Interviewer: The target is profilin, an actin-binding protein: MSWDSYIDNLVAQTKDASGTAHADKACIIGIDGGAAWTSNGHACALQLQGSEGANIARCFKGKDFSAFMAGGIHVEGTKYQFLREEDGKLVLAKKKEHGSITLQASKTAVVIGHCPEGGQQGNLNKGVAVIAEYLESLGM

The starting design is a 90-residue minibinder: GPYDYLSKYLGNEIFHRLLLMFKVYVKRHELSEQGARDAEYVARRLGLELDPNVPREAEEFFKDKDPEEIEYLIRFFRRVRRHLERLARQ

Structure prediction before any mutation:
Amino acid sequence: MSWDSYIDNLVAQTKDASGTAHADKACIIGIDGGAAWTSNGHACALQLQGSEGANIARCFKGKDFSAFMAGGIHVEGTKYQFLREEDGKLVLAKKKEHGSITLQASKTAVVIGHCPEGGQQGNLNKGVAVIAEYLESLGM
Amino acid sequence: GPYDYLSKYLGNEIFHRLLLMFKVYVKRHELSEQGARDAEYVARRLGLELDPNVPREAEEFFKDKDPEEIEYLIRFFRRVRRHLERLARQ
């Protein structure tokens, strides 16, 4: 099954009242090991590099975000500054001139979205939450 | 309970170093009296000791942090303190 349609749904769910989407890229990775569920072939694919997926998955699997707090979160080769976590499931990060990253876990996955500089992370959070909570509702 | 995941941090060396740096930084810069007390409680409960390099490392680590990040850590260590107090009552 292709998970790439979830990227389309996530992006659509970030739209504000004017119809502007606040996510430009997203992906879904497995919480055990960080293997991508979504493909890099999708136009809006967030393409994790090297060990980025595994490092992200490890923190969420363990619910221990010390590595993010101390060293940031590397996404597509850029180090985003950790802002906060909530409930051991949600992490927000930002990087000047690159935008913001929102990560939210379900039982089996981590949903990751990117908001470009100038966009609203609040709208990104909504789109990420819709997808992650839907997976959770399926026991995933 | 809702704070059970915080136990994952207690044995993590990265968490220990972050706590010690935060403890020194928040007190030196008078950012939160409560934050300083919470960090002290947590460090004491975990048996952590300062070393001579912590103050310098704290200044270097925190110099580029936004106030929002510092505010999060104040609240985070308060949650950790509350978790440790709860465990002590069991």

How does it sit on the target?

Designer: It covers a helical patch around profilin's M69 and the neighbouring strand, Q81 to E85. Binder residues Y9, L18, Y72 and F76 gather around that methionine. Binder Y5, Y72 and R79 make polar contacts with target E85, and binder D66 pairs with target K94. None of these binders has been made or tested, so structures and outcomes alike are predictions.

Interviewer: Call the best design so far the template. Does the binder bind better with F61Y/E68R/L73K?

Designer: No, it is predicted to bind far worse. In the template, F61 rests on target A70 and L73 grazes target M69. Added polarity may suit those nonpolar neighbours poorly, but the candidate has no reliable pose to confirm that.

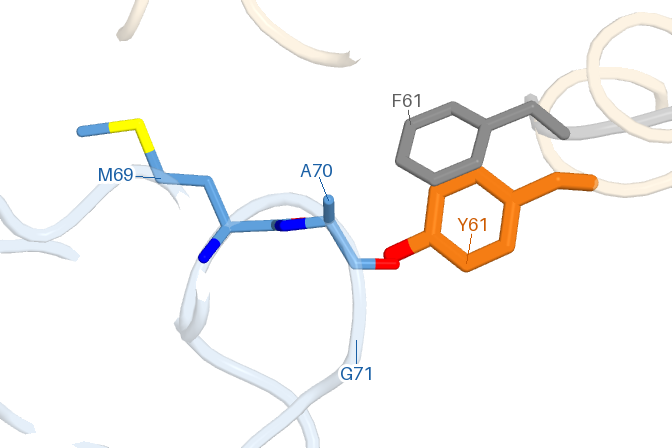
F61Y overlaid on the template near target M69 and A70, with the old side chain gray, the new one orange and target residues blue. The close-ups each come from a single predicted structure, whose polar contacts are dashed; only those that persist from model to model count as bonds in the text.

Interviewer: Imagine the template with only I14V/E69D/Y72F changed. How does its affinity compare?

Designer: Predicted affinity is much lower. Binder Y72 loses the hydroxyl that can bond to target E85, while the side chains meeting target S66 and Q81 get shorter. Any of these could matter.

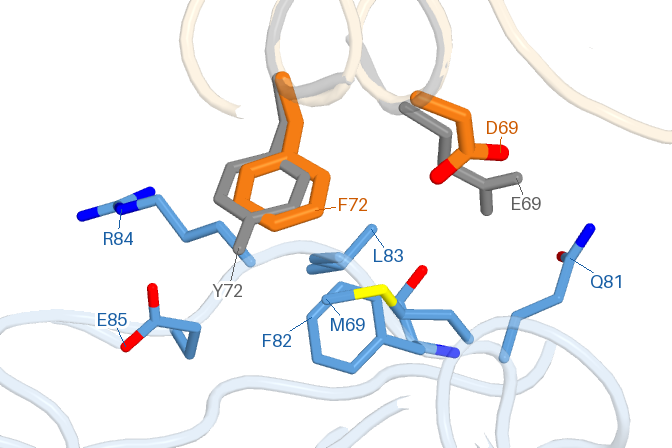
Y72F/E69D overlaid on the template, beside target Q81, L83 and E85.

Interviewer: Does Y9F/I14A/K65M hurt or help?

Designer: It hurts badly in the prediction. Binder Y9 hydrogen-bonds to the backbone of target F65, which phenylalanine's ring cannot do, and alanine offers target S66 less surface than isoleucine. Both losses are plausible causes.

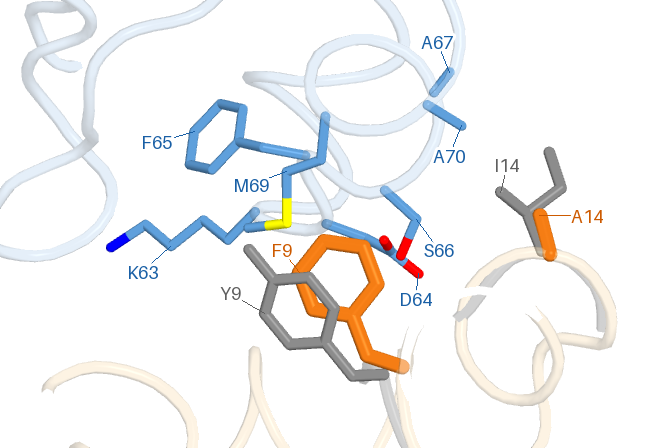
Y9F/I14A in the template's pose, near target F65 and S66.

Interviewer: Is I14H/F61S/E69W a stronger binder?

Designer: No, it is modelled as much weaker. It removes hydrophobic side chains from target S66 and A70 and puts a bulky ring where glutamate bonds to target Q81. Their effects cannot be separated.

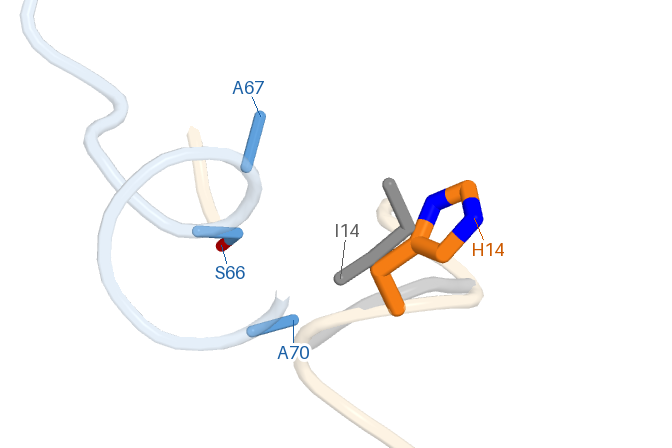
I14H overlaid on the template, near target S66, A67 and A70.

Interviewer: Is Y9R/D66A/L73V expected to enhance or reduce affinity?

Designer: To reduce it sharply. The binder gives up a ring lying against target D64, F65 and M69, along with the charge that pairs with target K94. That may loosen two parts of the interface at once.

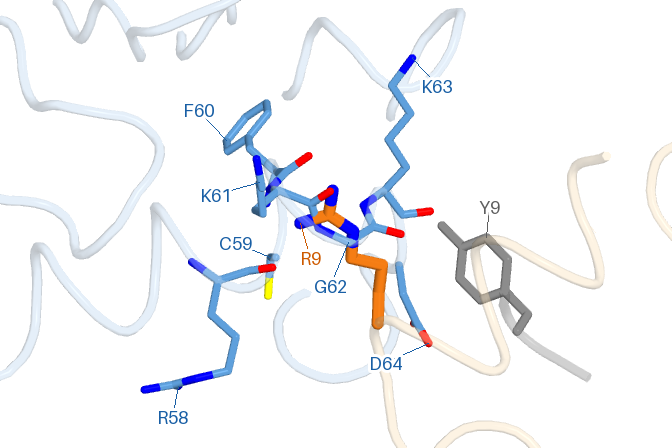
Y9R in the template's pose, near target G62, K63 and D64.

Interviewer: Does it bind better with K8S/L18F/M21L?

Designer: Yes, far better by prediction, and this becomes the template. Where binder K8 only brushes the surface, serine hydrogen-bonds to the backbone of target G62. Binder F18 keeps leucine's contact with target M69, and position 21 has no steady contact either way. Elsewhere, binder D66 and E69 gain packing against target K94 and F82, respectively. The new bond may help, but no replacement is isolated.

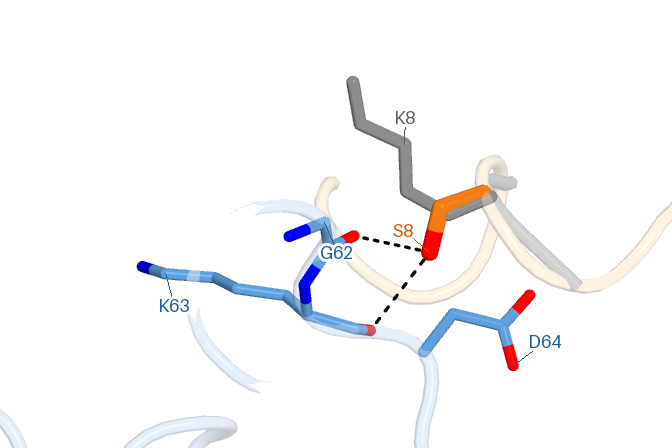
K8S beside target G62, K63 and D64.

Interviewer: Suppose this template takes F15E/F18W/L73G. How does affinity compare?

Designer: It is computed to be far lower, with no dependable pose. Tryptophan may crowd target M69, glutamate brings charge near target S66, and glycine may destabilize the binder's fifth helix.

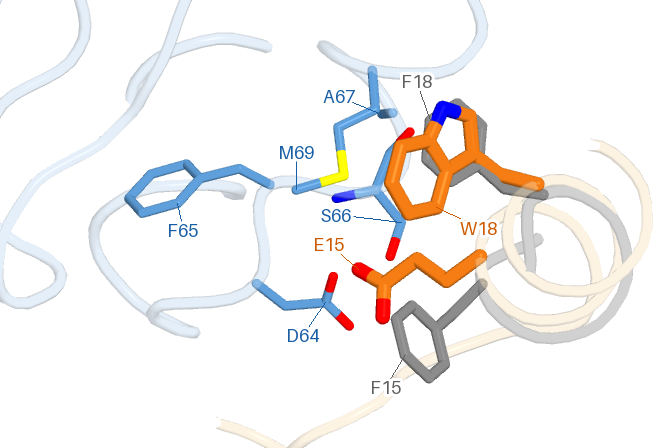
F18W/F15E overlaid on the template, near target S66 and M69.

Interviewer: Say whether Y9F/F15E/D66E hurts or helps.

Designer: It greatly hurts predicted binding. Again the hydroxyl that bonds to target F65 is gone. D66E keeps its charge, though the extra length might fit target K94 less well.

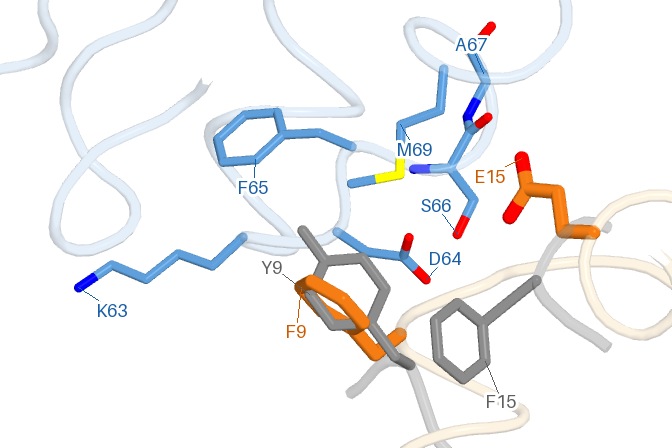
Y9F/F15E in the template's pose, near target F65 and S66.

Interviewer: Is the Y72K/L73Y/R79N candidate stronger?

Designer: No, it is predicted to be far weaker. Binder Y72 lies across target F82, R84 and E85, and binder R79 forms a salt bridge with that glutamate. Replacing both probably weakens the hold on the strand.

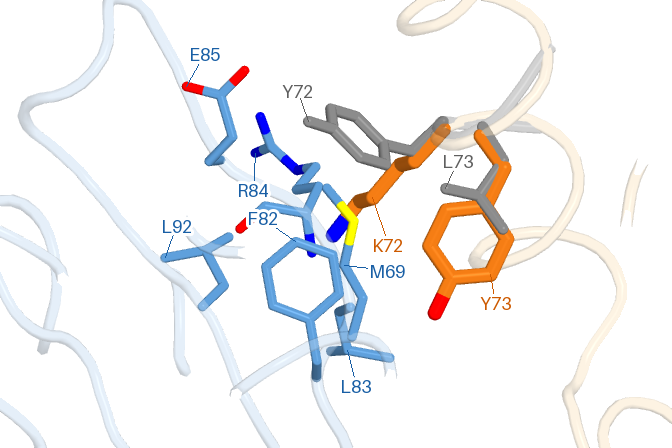
Y72K/L73Y overlaid on the template, near target M69, F82 and E85.

Interviewer: Should F18L/D64S/F76Y enhance affinity or reduce it?

Designer: A large reduction is expected. Binder F18 and F76 both touch target M69, while binder D64 only skims target Q81. Leucine already reaches the methionine in the starting design, so I suspect the added hydroxyl at 76, without proof.

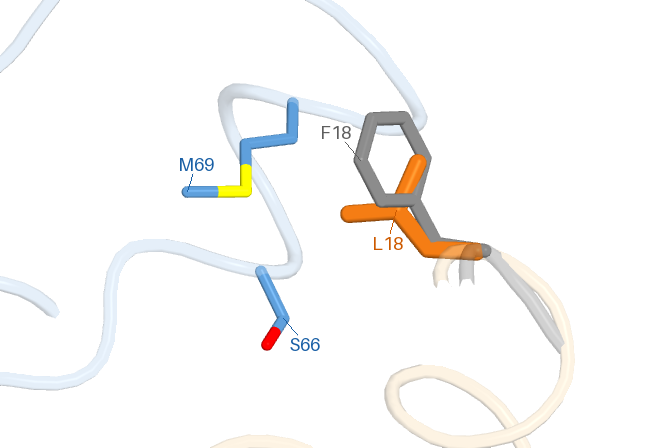
F18L in the template's pose, near target S66 and M69.

Interviewer: Does F18H/D66N/E69R give better binding?

Designer: No, modelled binding is much worse. Histidine is a more polar partner for target M69, asparagine cannot form the salt bridge to target K94, and arginine reverses the charge beside target Q81. Each may contribute.

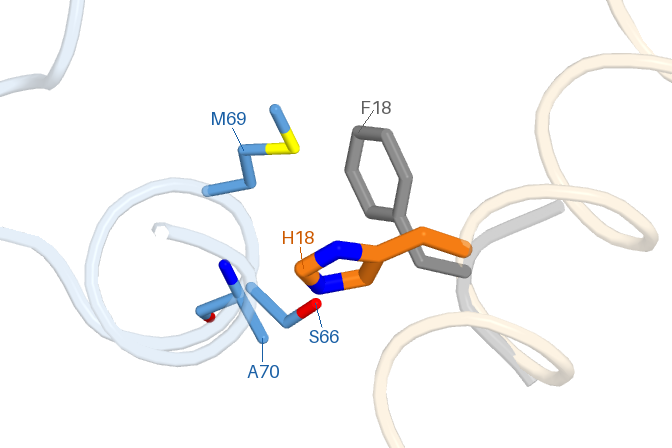
F18H overlaid on the template, near target S66, M69 and A70.

Interviewer: Picture a version differing only by Y5Q/F15Y/F61V. Where does its affinity stand?

Designer: Far below the template's, by prediction. Binder Y5 lies against target K63, D87 and G88 and bonds to target E85. Glutamine probably cannot match that flat surface, and valine may fall short of target A70.

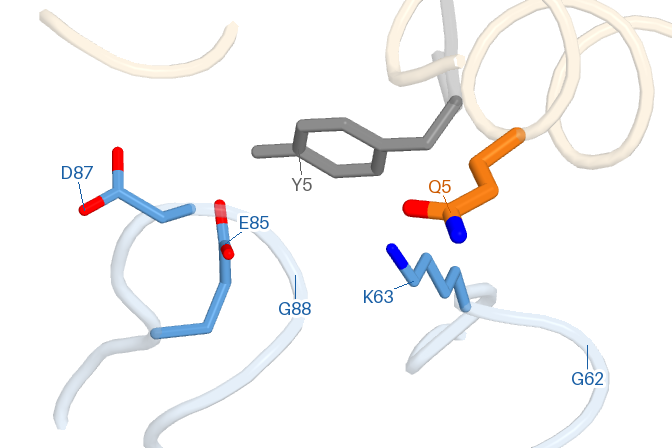
Y5Q in the template's pose, near target K63, E85, D87 and G88.

Interviewer: Does F61G/E68R/E69Y help or hurt?

Designer: It is predicted to hurt severely. Glycine removes the ring on target A70, and E68R turns a salt bridge with target R84 into a likely repulsion. Without a trustworthy pose, the tyrosine's part is unreadable.

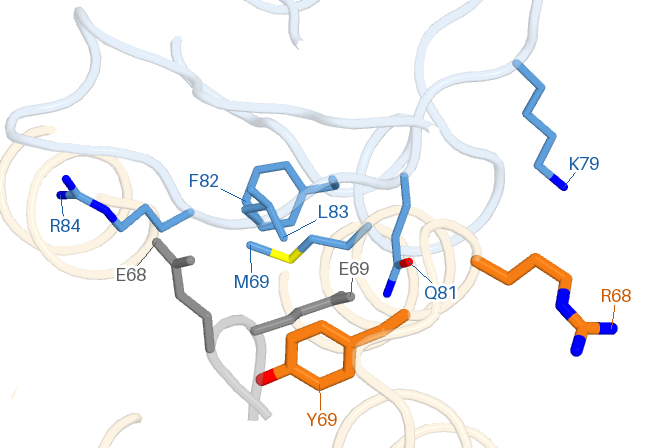
E69Y/E68R overlaid on the template, near target Q81, L83 and R84.

Interviewer: Is Y9E/F15S/E68R a stronger binder?

Designer: No, it is computed to be much weaker. The same charge reversal faces target R84, and an acid replaces the binder ring beside target D64. Like charges may clash in both places.

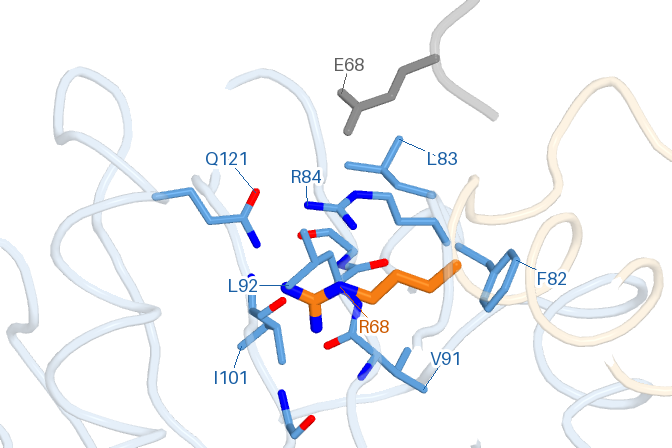
E68R in the template's pose, near target F82, L83 and R84.

Interviewer: Is S8N/F18L/E69Y expected to enhance or reduce affinity?

Designer: To enhance it, so this candidate becomes the template. Binder N8 keeps the bond to target G62, and L18 still meets target M69. Binder Y69 trades glutamate's bond to target Q81 for one to that methionine's backbone, and presses against target M69, F82 and L83. Binder E68 also gains contact with target L83. A ring with a polar tip seems suited to this hydrophobic patch, though the gain belongs to the three replacements together.

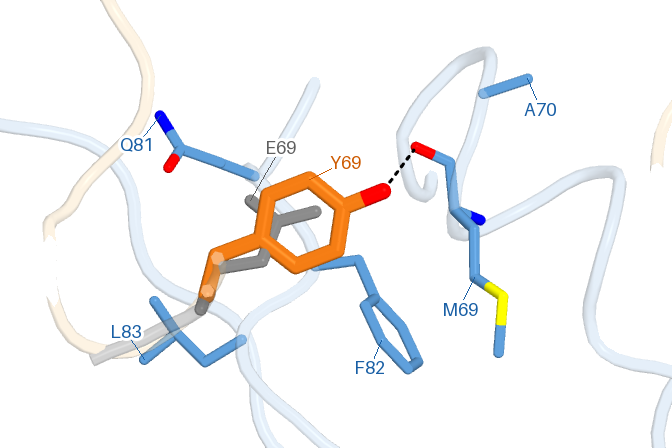
E69Y among target M69, Q81, F82 and L83.

Interviewer: Does it bind better with F61W/D66N/Y72K?

Designer: No, the prediction is far worse. The binder loses its charged partner for target K94 and its ring across target F82, R84 and E85. Tryptophan might also be too large beside target A70.

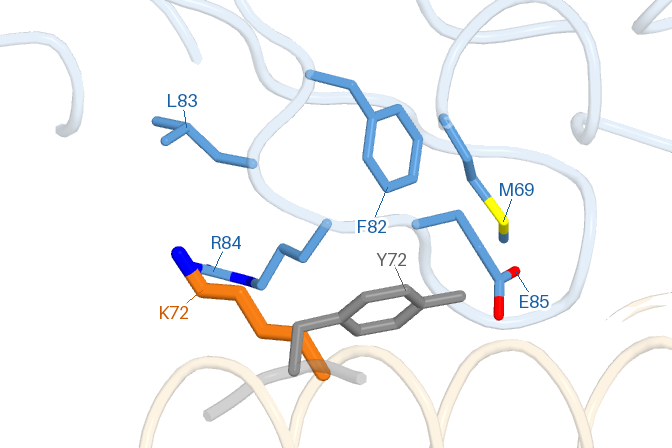
Y72K overlaid on the template, near target F82, R84 and E85.

Interviewer: Imagine only N12S/K65Y/Y69E changing. What happens to affinity?

Designer: Modelled affinity falls steeply. Restoring glutamate removes binder Y69's ring from target M69, but need not explain everything: the binder residues bonding to target D64 and resting on target Q81 change too.

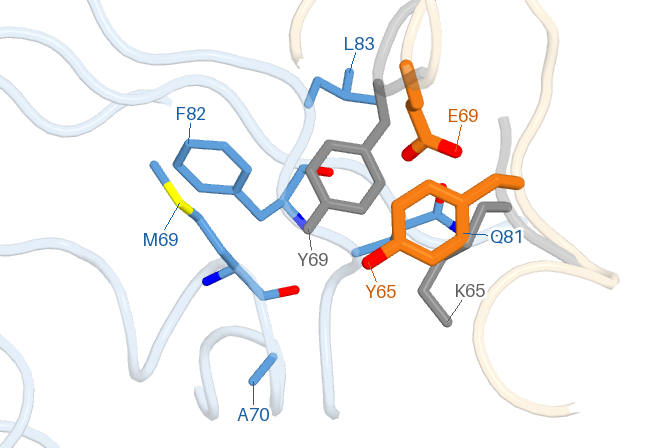
Y69E/K65Y in the template's pose, near target M69, Q81 and L83.

Interviewer: Say whether N12E/F61V/F76Y helps or hurts.

Designer: It hurts predicted binding heavily. Binder N12 hydrogen-bonds to target D64, which glutamate could repel. A smaller partner for target A70 and a more polar one for target M69 may add to the cost.

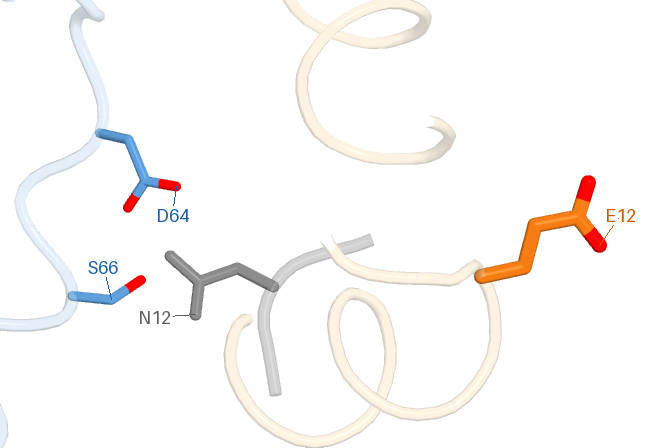
N12E overlaid on the template, near target D64 and S66.

Interviewer: Is N8G/N12S/V24I stronger?

Designer: No, it is predicted to be weaker. Binder G8 and S12 only brush the surface, losing the bonds to target G62 and D64. Binder Y5 loses its contact with target D87 and its bond to target G88, although Y9 gains contact with target S66. Position 24 has no steady contact before or after. The lost hydrogen bonds are the likeliest explanation.

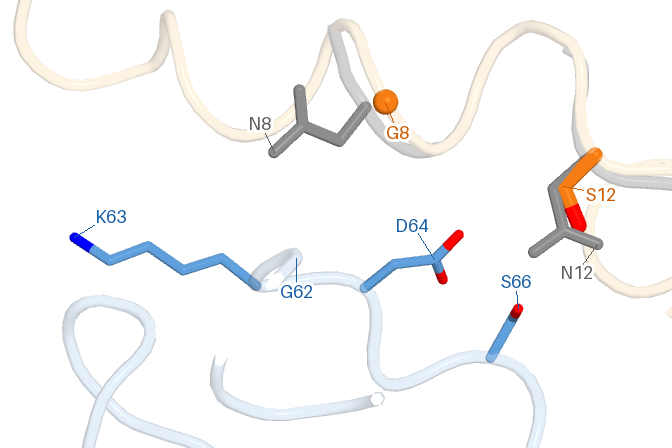
N12S/N8G near target G62, D64 and S66.

Interviewer: Which design is best overall?

Designer: The template reached with S8N/F18L/E69Y. It differs from the start by K8N/M21L/E69Y, has a confidently modelled interface and is predicted to bind far better. Its sequence is: GPYDYLSNYLGNEIFHRLLLLFKVYVKRHELSEQGARDAEYVARRLGLELDPNVPREAEEFFKDKDPEYIEYLIRFFRRVRRHLERLARQ

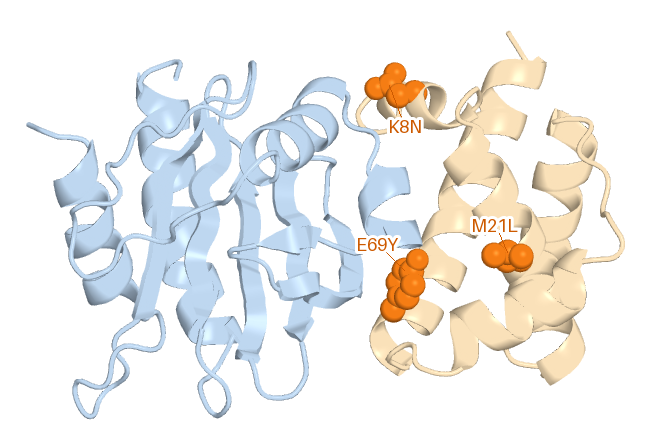
The whole final complex, with profilin pale blue, the binder pale orange and side chains that differ from the start as orange spheres.

Interviewer: What does this target want from a binder?

Designer: The predictions favor hydrophobic cover around target M69: leucine or phenylalanine at binder position 18, phenylalanine at 76, and tyrosines at 9, 69 and 72 that both pack and hydrogen-bond. Binder Y5, I14 and F61 extend that surface.

Around it, they favor serine or asparagine at 8 for the backbone of target G62, and asparagine at 12 for target D64. Binder D66, E68 and R79 complement the charges of target K94, R84 and E85, respectively.

Because the replacements come in groups, each preference is an inference. Taken together, the predictions argue against stripping the interface tyrosines, shrinking binder F61, breaking the peripheral hydrogen bonds or setting like charges face to face.